A tryptophan on one of the target's β-strands marked the site, a largely hydrophobic surface where strands met helices. The target was a barstar (barnase inhibitor) domain-containing protein from an unclassified Variovorax, possibly just one domain of it, and the binder was a nanobody. All structures and binding outcomes here were computer predictions, with variants judged by a model's score for the interface.

Target sequence: MVWDAFSDSLWSGIHELSSEEVLIVWHGYPDLKAGDPECFKRVREILNEIAQTLSNPAYGAGKKVHLLVALVEPA

Starting nanobody: QVQLQESGGGLVQAGGSLRLSCAVSGSSFSIVRMDWYRQAPGKQRELVASLHVDGPIEYADSVKGRFTITRDNAKNTVYLQMNSLKPEDTAVYYCHAEIELSRAFGIYAYYWGQGTQVTVSS

Computed backbone of the complex, before any changes:
């Protein structure tokens, strides 16, 4: 997995949305957490970093995005 | 650049019709569901119609038989045809999208358009 490319792609895609409020839902995280805890940790860190930098207009050319992340088990 | 841009709102007499449009442009992510919500003054935002990319369609009971959600894949646009409008349909109508950020990790995003006002006079 190329983590910088993954992170940049998510950041750019979310920043380009026409909304200043975005909800992210992460389904199925328990299987990843149990089976590959280092990958789970990395993805969680990336989502947290994206939420922080999207809320700062200095990183987003004067636009900020309020990002909420929910971890949800499949039903 | 992905945009949800609503249009087609306005003032109409009871019994009339309007067609709302929600145009989607510039997305590098797959849109998996498009919804119309509405919010009248002093009320909670409520689901009006939902269209899943795999085909399922849902309507609120209060609009069933009067409203139709459709998609034009060539224009990347979702429509809400509203017929037999009533004063109770007066609200701001919002386009709402679910996009797939990562299929591999099951990560999805949900976001709103800016809304378009529909006013139905008696």
């Amino acid at each position: 997995m190329v983590w910088d490319a993954f992170s940049d792609s998510l950041w750019s895609g979310i920043h380009e949305l026409s909304s200043e409020e975005v909800l992210i839902v992460w389904h199925g995280y328990p299987d990843l957490k149990a089976g590959d805890p280092e990958c789970f940790k990395r993805v969680r860190e990336i989502l947290n970093e994206i939420a922080q930098t999207l809320s700062n207009p200095a990183y987003g050319a004067g636009k900020k995005v309020h990002l909420l992340v929910a971890l949800v088990e499949p039903a | 650049q992905v945009q949800l841009q609503e249009s087609g709102g306005g003032l109409v007499q009871a019994g009339g019709s309007l067609r709302l449009s929600c145009a989607v442009s510039g997305s590098s992510f797959s849109i998996v569901r498009m919804d119309w919500y509405r919010q009248a003054p002093g009320k909670q935002r409520e689901l009006v119609a939902s269209l899943h990319v795999d085909g399922p369609i849902e309507y609120a009971d209060s609009v069933k038989g009067r409203f139709t959600i459709t998609r034009d894949n060539a224009k990347n646009t979702v429509y809400l045809q509203m017929n037999s409008l009533k004063p109770e349909d007066t609200a701001v109508y919002y386009c709402h999208a679910e996009i797939e950020l990562s299929r591999a990790f099951g990560i999805y995003a949900y976001y709103w358009g800016q809304g378009t006002q529909v006013t139905v006079s008696s």

Residues are numbered sequentially along each chain, without an antibody scheme. The nanobody's CDR3 formed backbone hydrogen bonds with target Leu23, Val25, Trp26 and His27, while its N-terminus lay against target Glu16 to Ser18. Each variant was made from the best design so far, the baseline, and compared with it.

The first mutation, Y111W, replaced a CDR3 tyrosine resting against target Leu17 and Ser19. The variant was superior by the score and became the baseline. Tryptophan kept both contacts, and the backbone of nanobody Val2 gained a hydrogen bond to target Ser18. The broader ring probably covered this loop more fully.

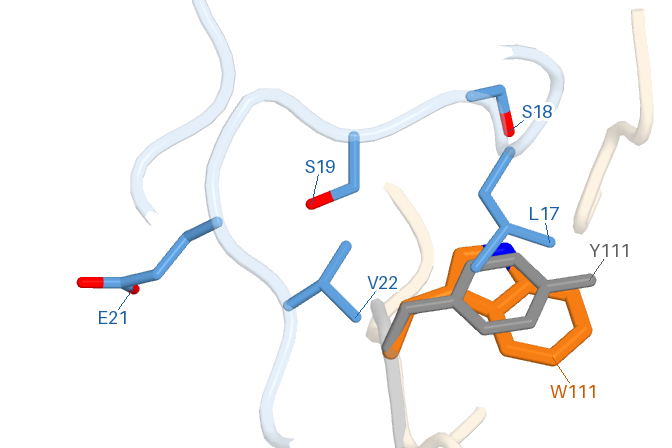
Y111W beside target Leu17, Ser19 and Val22, with the old side chain gray, the new one orange and target residues blue. These views use one predicted model apiece and draw its polar contacts as dashes; only those that persist from model to model count as bonds in the text.

W111V put a small, branched side chain in place of that ring over target Leu17 and Ser19. The result was far inferior. Valine touched target Ser19 and Val22 but missed Leu17, and the newly gained bond to Ser18 disappeared. Hydrophobicity without reach was apparently not enough.

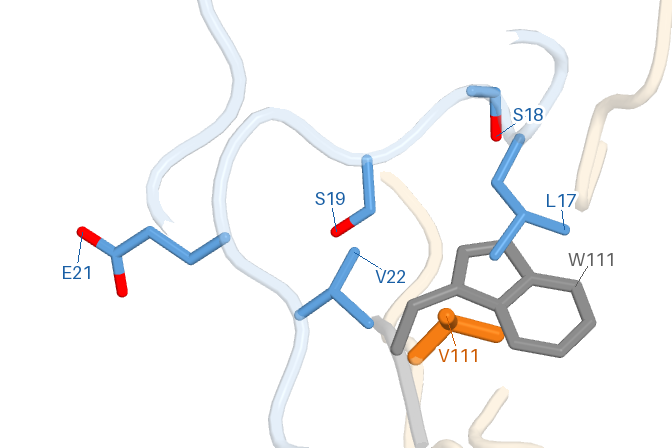
W111V near target Leu17, Ser19 and Val22.

R33A+Y108H changed a CDR1 arginine with no lasting target contact and a CDR3 tyrosine that leaned on target His27 and bonded backbone to backbone with Val25. By the score this pair was superior, and both mutations were carried forward. His108 made the same contacts as tyrosine and Ala33 made none, so the contacts did not explain the gain or reveal its source.

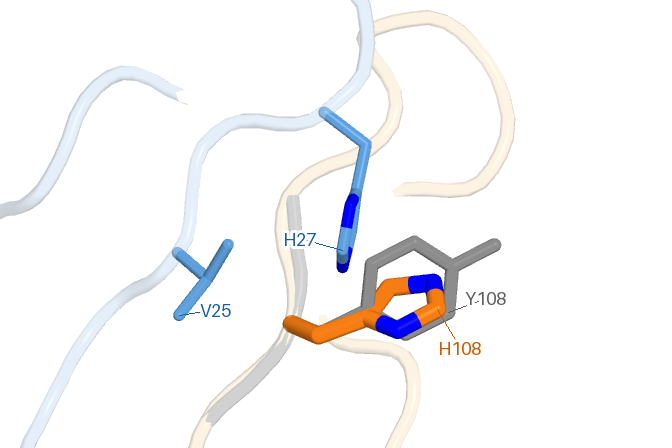
Y108H beside target Val25 and His27.

In Y110F+W111V, nanobody Tyr110 had touched target Leu23 and Val25, with a backbone bond to Leu23, and Trp111 had covered Leu17 and Ser19. This variant proved far inferior. Phe110 preserved the tyrosine's contacts, but Val111 traded target Ser19 for Val22, and nanobody Val2 lost its backbone pairing with target Glu16 and Ser18. Valine, already costly alone, was the likelier cause.

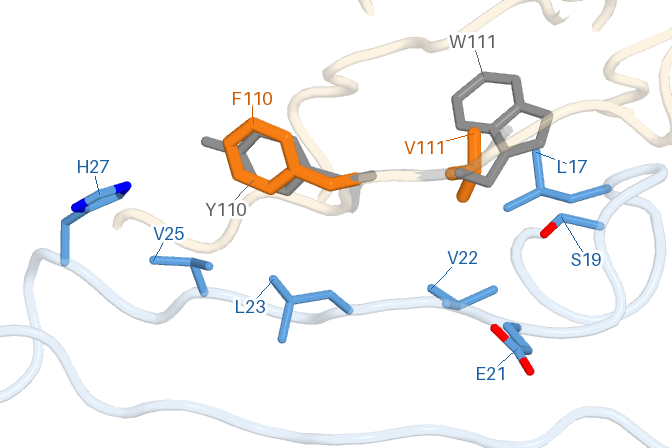
Y110F+W111V among target Leu17, Ser19, Val22, Leu23 and Val25.

E58N removed a negative charge from a CDR2 position with no persistent target contact. The score was essentially unchanged, and the baseline stayed. Asparagine did not engage the target either, which probably explained the indifference.

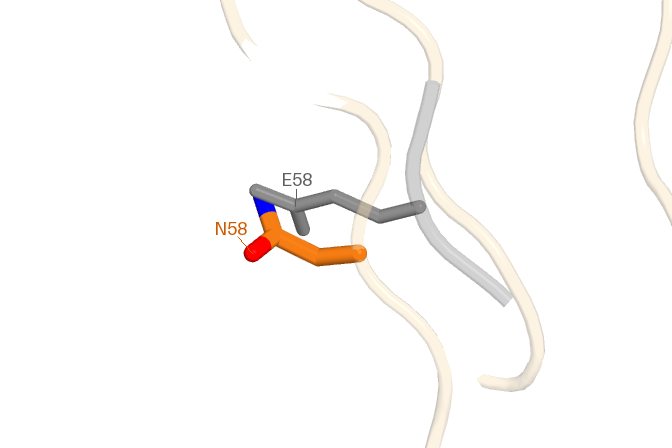
E58N, with no target residue close enough to draw.

H108Y+Y110F+W111Y altered three CDR3 rings: His108 by target Val25 and His27, Tyr110 by Leu23 and Val25, and Trp111 by Leu17 and Ser19. The combination was far inferior, and the model could not place it reliably. No new contacts could be read, though it had undone two mutations from earlier gains.

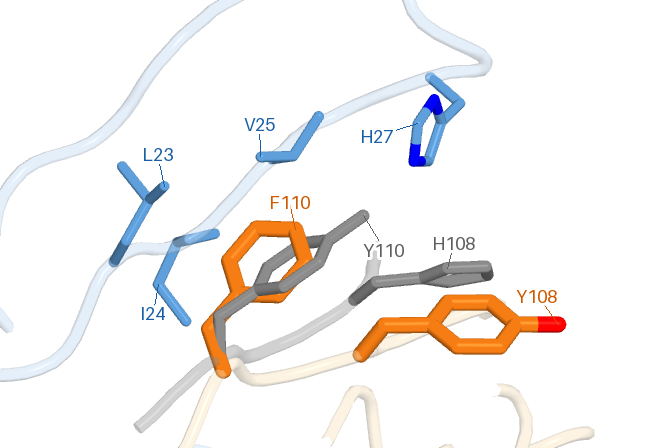
Y110F and H108Y, laid onto the baseline's pose, near target Leu23, Val25 and His27.

V53S+E58N changed two CDR2 residues, neither in steady contact with the target. The variant scored about level with the baseline and was not kept. Both new polar side chains also stayed clear, suggesting that these positions contributed little to the interface.

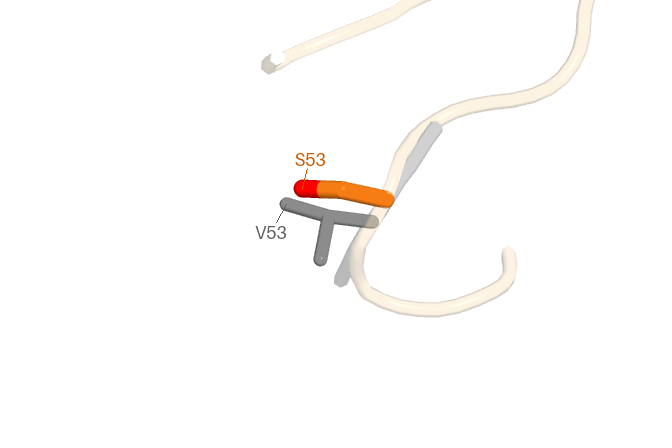
V53S, with no target residue near enough to show.

Next came L101I+F105L+H108Y. Nanobody Leu101 had touched target Leu10 and Ile14, and His108 had lain by Val25 and His27. Phe105 had sat in a hydrophobic pocket of target Trp3, Phe6, Leu32, Cys39 and Val43. The score rated this variant far inferior. Leu105 kept the backbone bond to target Trp26 but reached only Met1 and Phe6, Ile101 lost Ile14, and Tyr108 matched histidine's contacts. An underfilled pocket was a plausible cause, although three mutations shared the result.

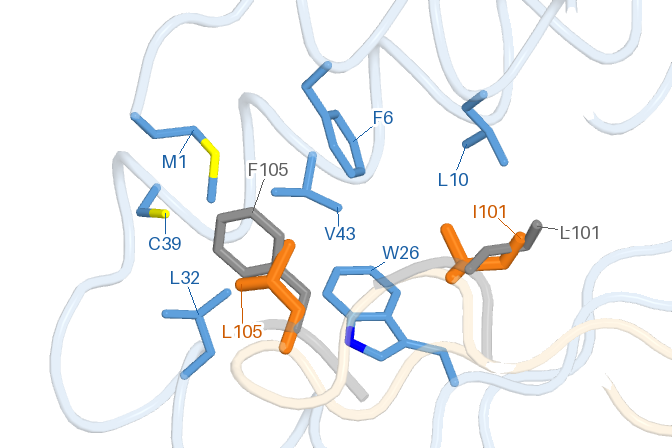
F105L and L101I with target Phe6, Leu10, Leu32, Cys39 and Val43.

H108Y+W111Y restored the original tyrosines in place of His108, next to target Val25 and His27, and Trp111, next to Leu17 and Ser19. It came out inferior. Both tyrosines retained the same partners, so any disadvantage presumably lay in finer details of fit.

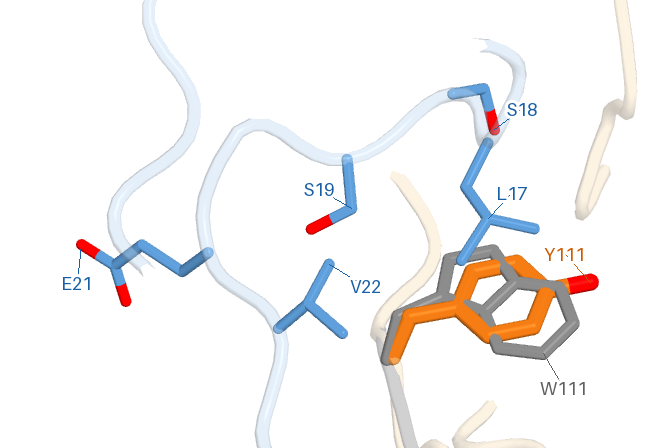
W111Y beside target Leu17, Ser18 and Ser19.

L101I+F105L+W111Y replaced the leucine on target Leu10 and Ile14, the phenylalanine in the pocket and the tryptophan over Leu17 and Ser19. This design was far inferior by the score. Of the pocket residues, Leu105 touched only Phe6 and Val43. Ile101 again lost target Ile14, and although Tyr111 kept its partners, nanobody Val2 gave up a bond to target Ser18. Several hydrophobic anchors had probably weakened together.

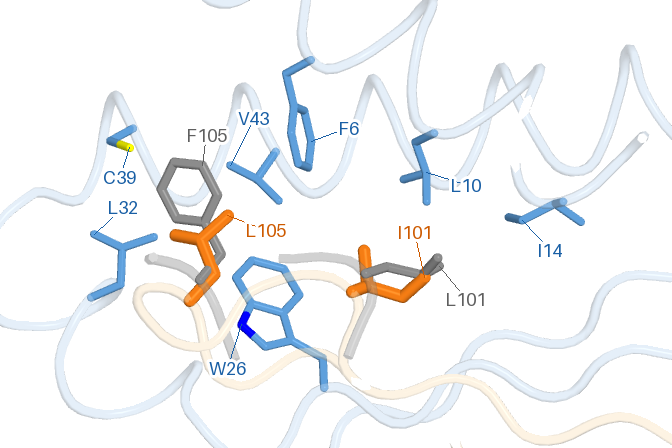
F105L and L101I amid target Phe6, Leu10, Ile14, Trp26 and Val43.

E98Y exchanged a CDR3 glutamate that only grazed target His27 for an aromatic ring. The outcome was inferior. Tyrosine merely brushed target Val25 and His27, while nanobody Gly106 gained a backbone bond to target Gly28. These contacts did not account for the decline.

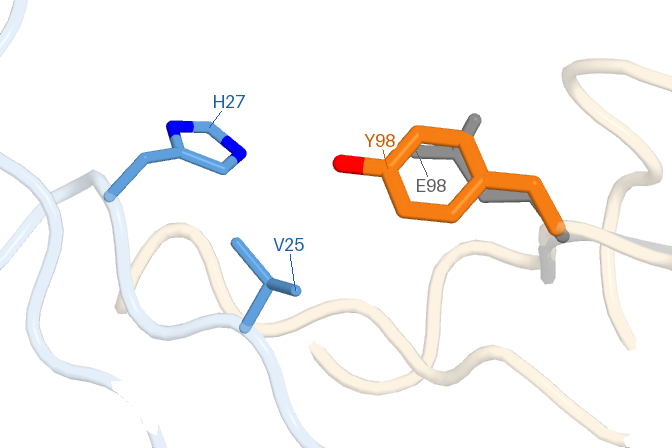
E98Y near target Val25 and His27.

F105W+G106S+I107E rewrote the tip of CDR3, where Phe105 filled the pocket, Gly106 bonded to the backbone of target His27, and Ile107 rested on target Trp26. The variant was far inferior, and no trustworthy binding pose emerged. An oversized ring, lost glycine flexibility or a charge against tryptophan could each have been responsible.

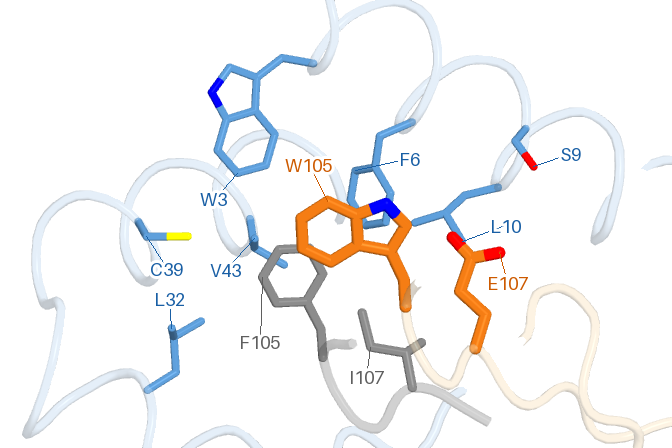
F105W and I107E, superimposed on the baseline's pose, with target Trp3, Phe6, Leu32, Cys39 and Val43.

L101I alone changed the branching of the side chain against target Leu10 and Ile14. It scored much like the baseline, which was retained. Isoleucine held both contacts and added target Gly13. This tolerance pointed toward F105L as the more damaging partner in the earlier combinations, although F105L had not been tested alone.

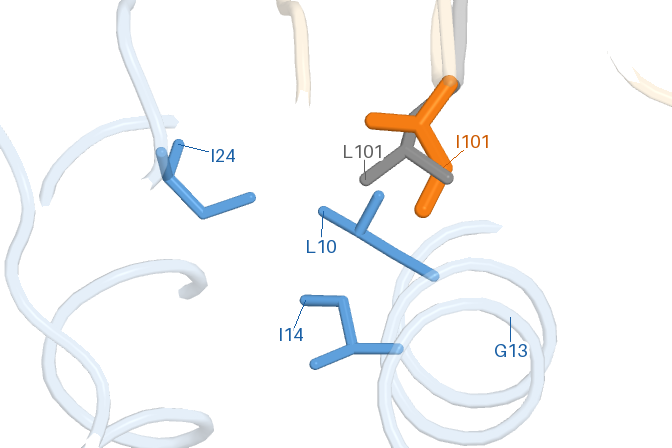
L101I against target Leu10, Gly13 and Ile14.

W111Y by itself swapped the tryptophan over target Leu17 and Ser19 for the original tyrosine. The score placed it far below the baseline, and its position on the target was uncertain. This supported a preference for the larger ring, but the size of the drop deserved caution, since the same mutation had cost less alongside H108Y.

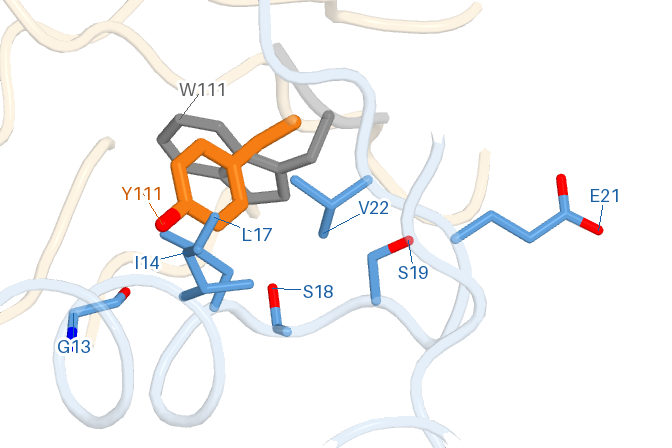
W111Y, overlaid on the baseline's pose, near target Leu17, Ser19 and Val22.

E98G+I99L+Y110L changed three CDR3 residues. Glu98 and Ile99 had only skimmed target His27 and Leu17, respectively, while Tyr110 had lain across Leu23 and Val25. The variant was superior by the score and became the baseline. Gly98 made no steady contact, Leu99 settled against target Leu17, and Leu110 kept the Val25 contact and the backbone bond to Leu23. New hydrogen bonds joined nanobody Gly106 to target Gly28 and nanobody His108 to target His27. The loop may have seated better, but no single mutation could be credited.

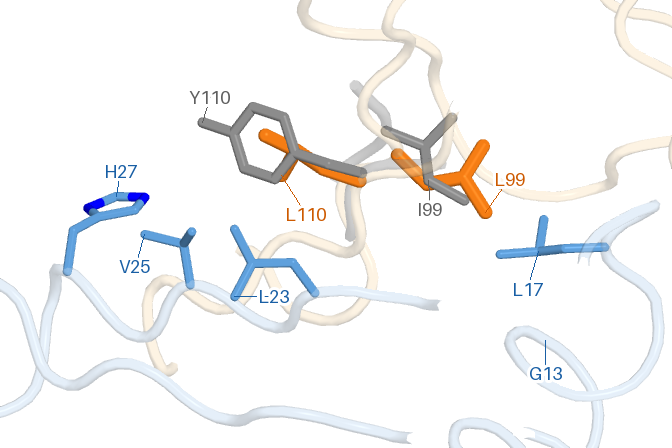
Y110L and I99L with target Leu17, Leu23 and Val25.

L99F+G106E+L110R replaced the leucines touching target Leu17 and Val25, along with the glycine bonded to the backbone of target His27 and Gly28. This set was inferior. Phe99 and Arg110 kept their predecessors' contacts, whereas Glu106 pressed against His27 and Gly28 and lost the bond to Gly28. A side chain may have crowded this turn, or arginine's charge may have suited the nonpolar strand poorly.

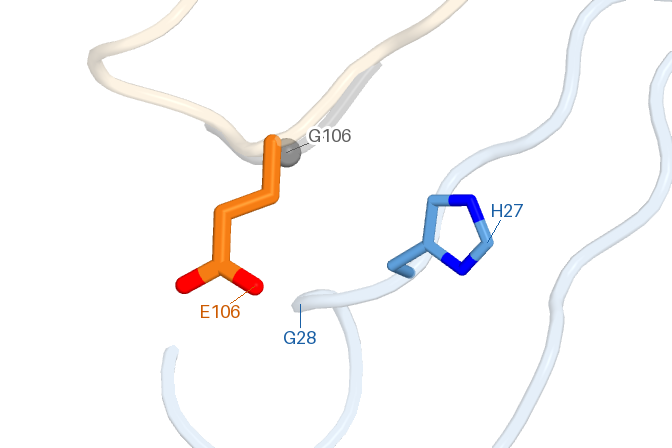
G106E beside target His27 and Gly28.

L110F put a ring in place of the leucine that touched target Val25 and bonded to the backbone of Leu23. The score hardly moved, and leucine stayed. Phenylalanine made the same contacts, suggesting that either hydrophobic shape served.

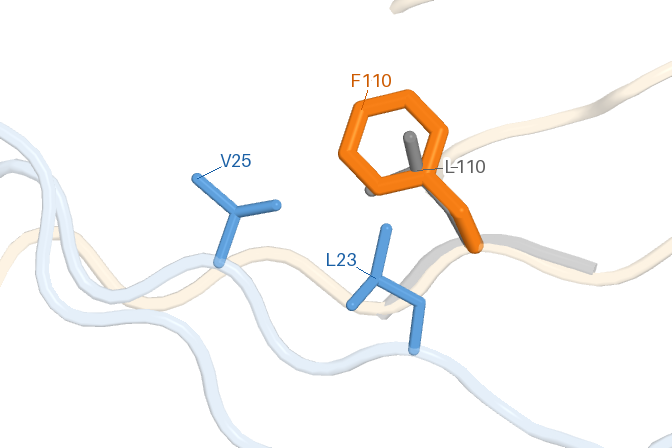
L110F next to target Leu23 and Val25.

The best design overall carried R33A+E98G+I99L+Y108H+Y110L+Y111W. It was far superior to the starting nanobody by the score, and its interface was predicted with confidence.

Final nanobody: QVQLQESGGGLVQAGGSLRLSCAVSGSSFSIVAMDWYRQAPGKQRELVASLHVDGPIEYADSVKGRFTITRDNAKNTVYLQMNSLKPEDTAVYYCHAGLELSRAFGIHALWWGQGTQVTVSS

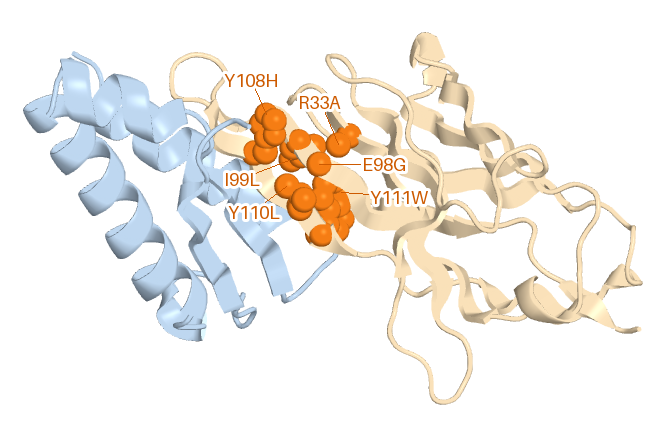
The final complex, with the target pale blue, the nanobody pale orange and side chains that differ from the start as orange spheres.

The predictions favored a CDR3 that paired its backbone with the target strand from Leu23 onward and anchored hydrophobic side chains beside it. Nanobody Phe105 filled the pocket of target Trp3, Phe6, Leu32, Cys39 and Val43. Tryptophan was the preferred residue at 111, covering target Leu17 and Ser19 near the nanobody's N-terminal hydrogen bonds. Leucine or isoleucine suited position 101 against target Leu10 and Ile14, and leucine or phenylalanine suited 110 against Val25. The best design also set Leu99 on target Leu17, Ile107 on Trp26, and Gly106 and His108 beside His27, though their separate contributions were not established.

The predictions argued against valine or tyrosine at nanobody position 111 and tyrosine at 98. With less certainty, because these changes came only in combinations, they also disfavored replacing Phe105 with leucine or tryptophan and placing charges at 106, 107 or 110. The mutations tried at CDR2 positions 53 and 58 made little difference to predicted binding.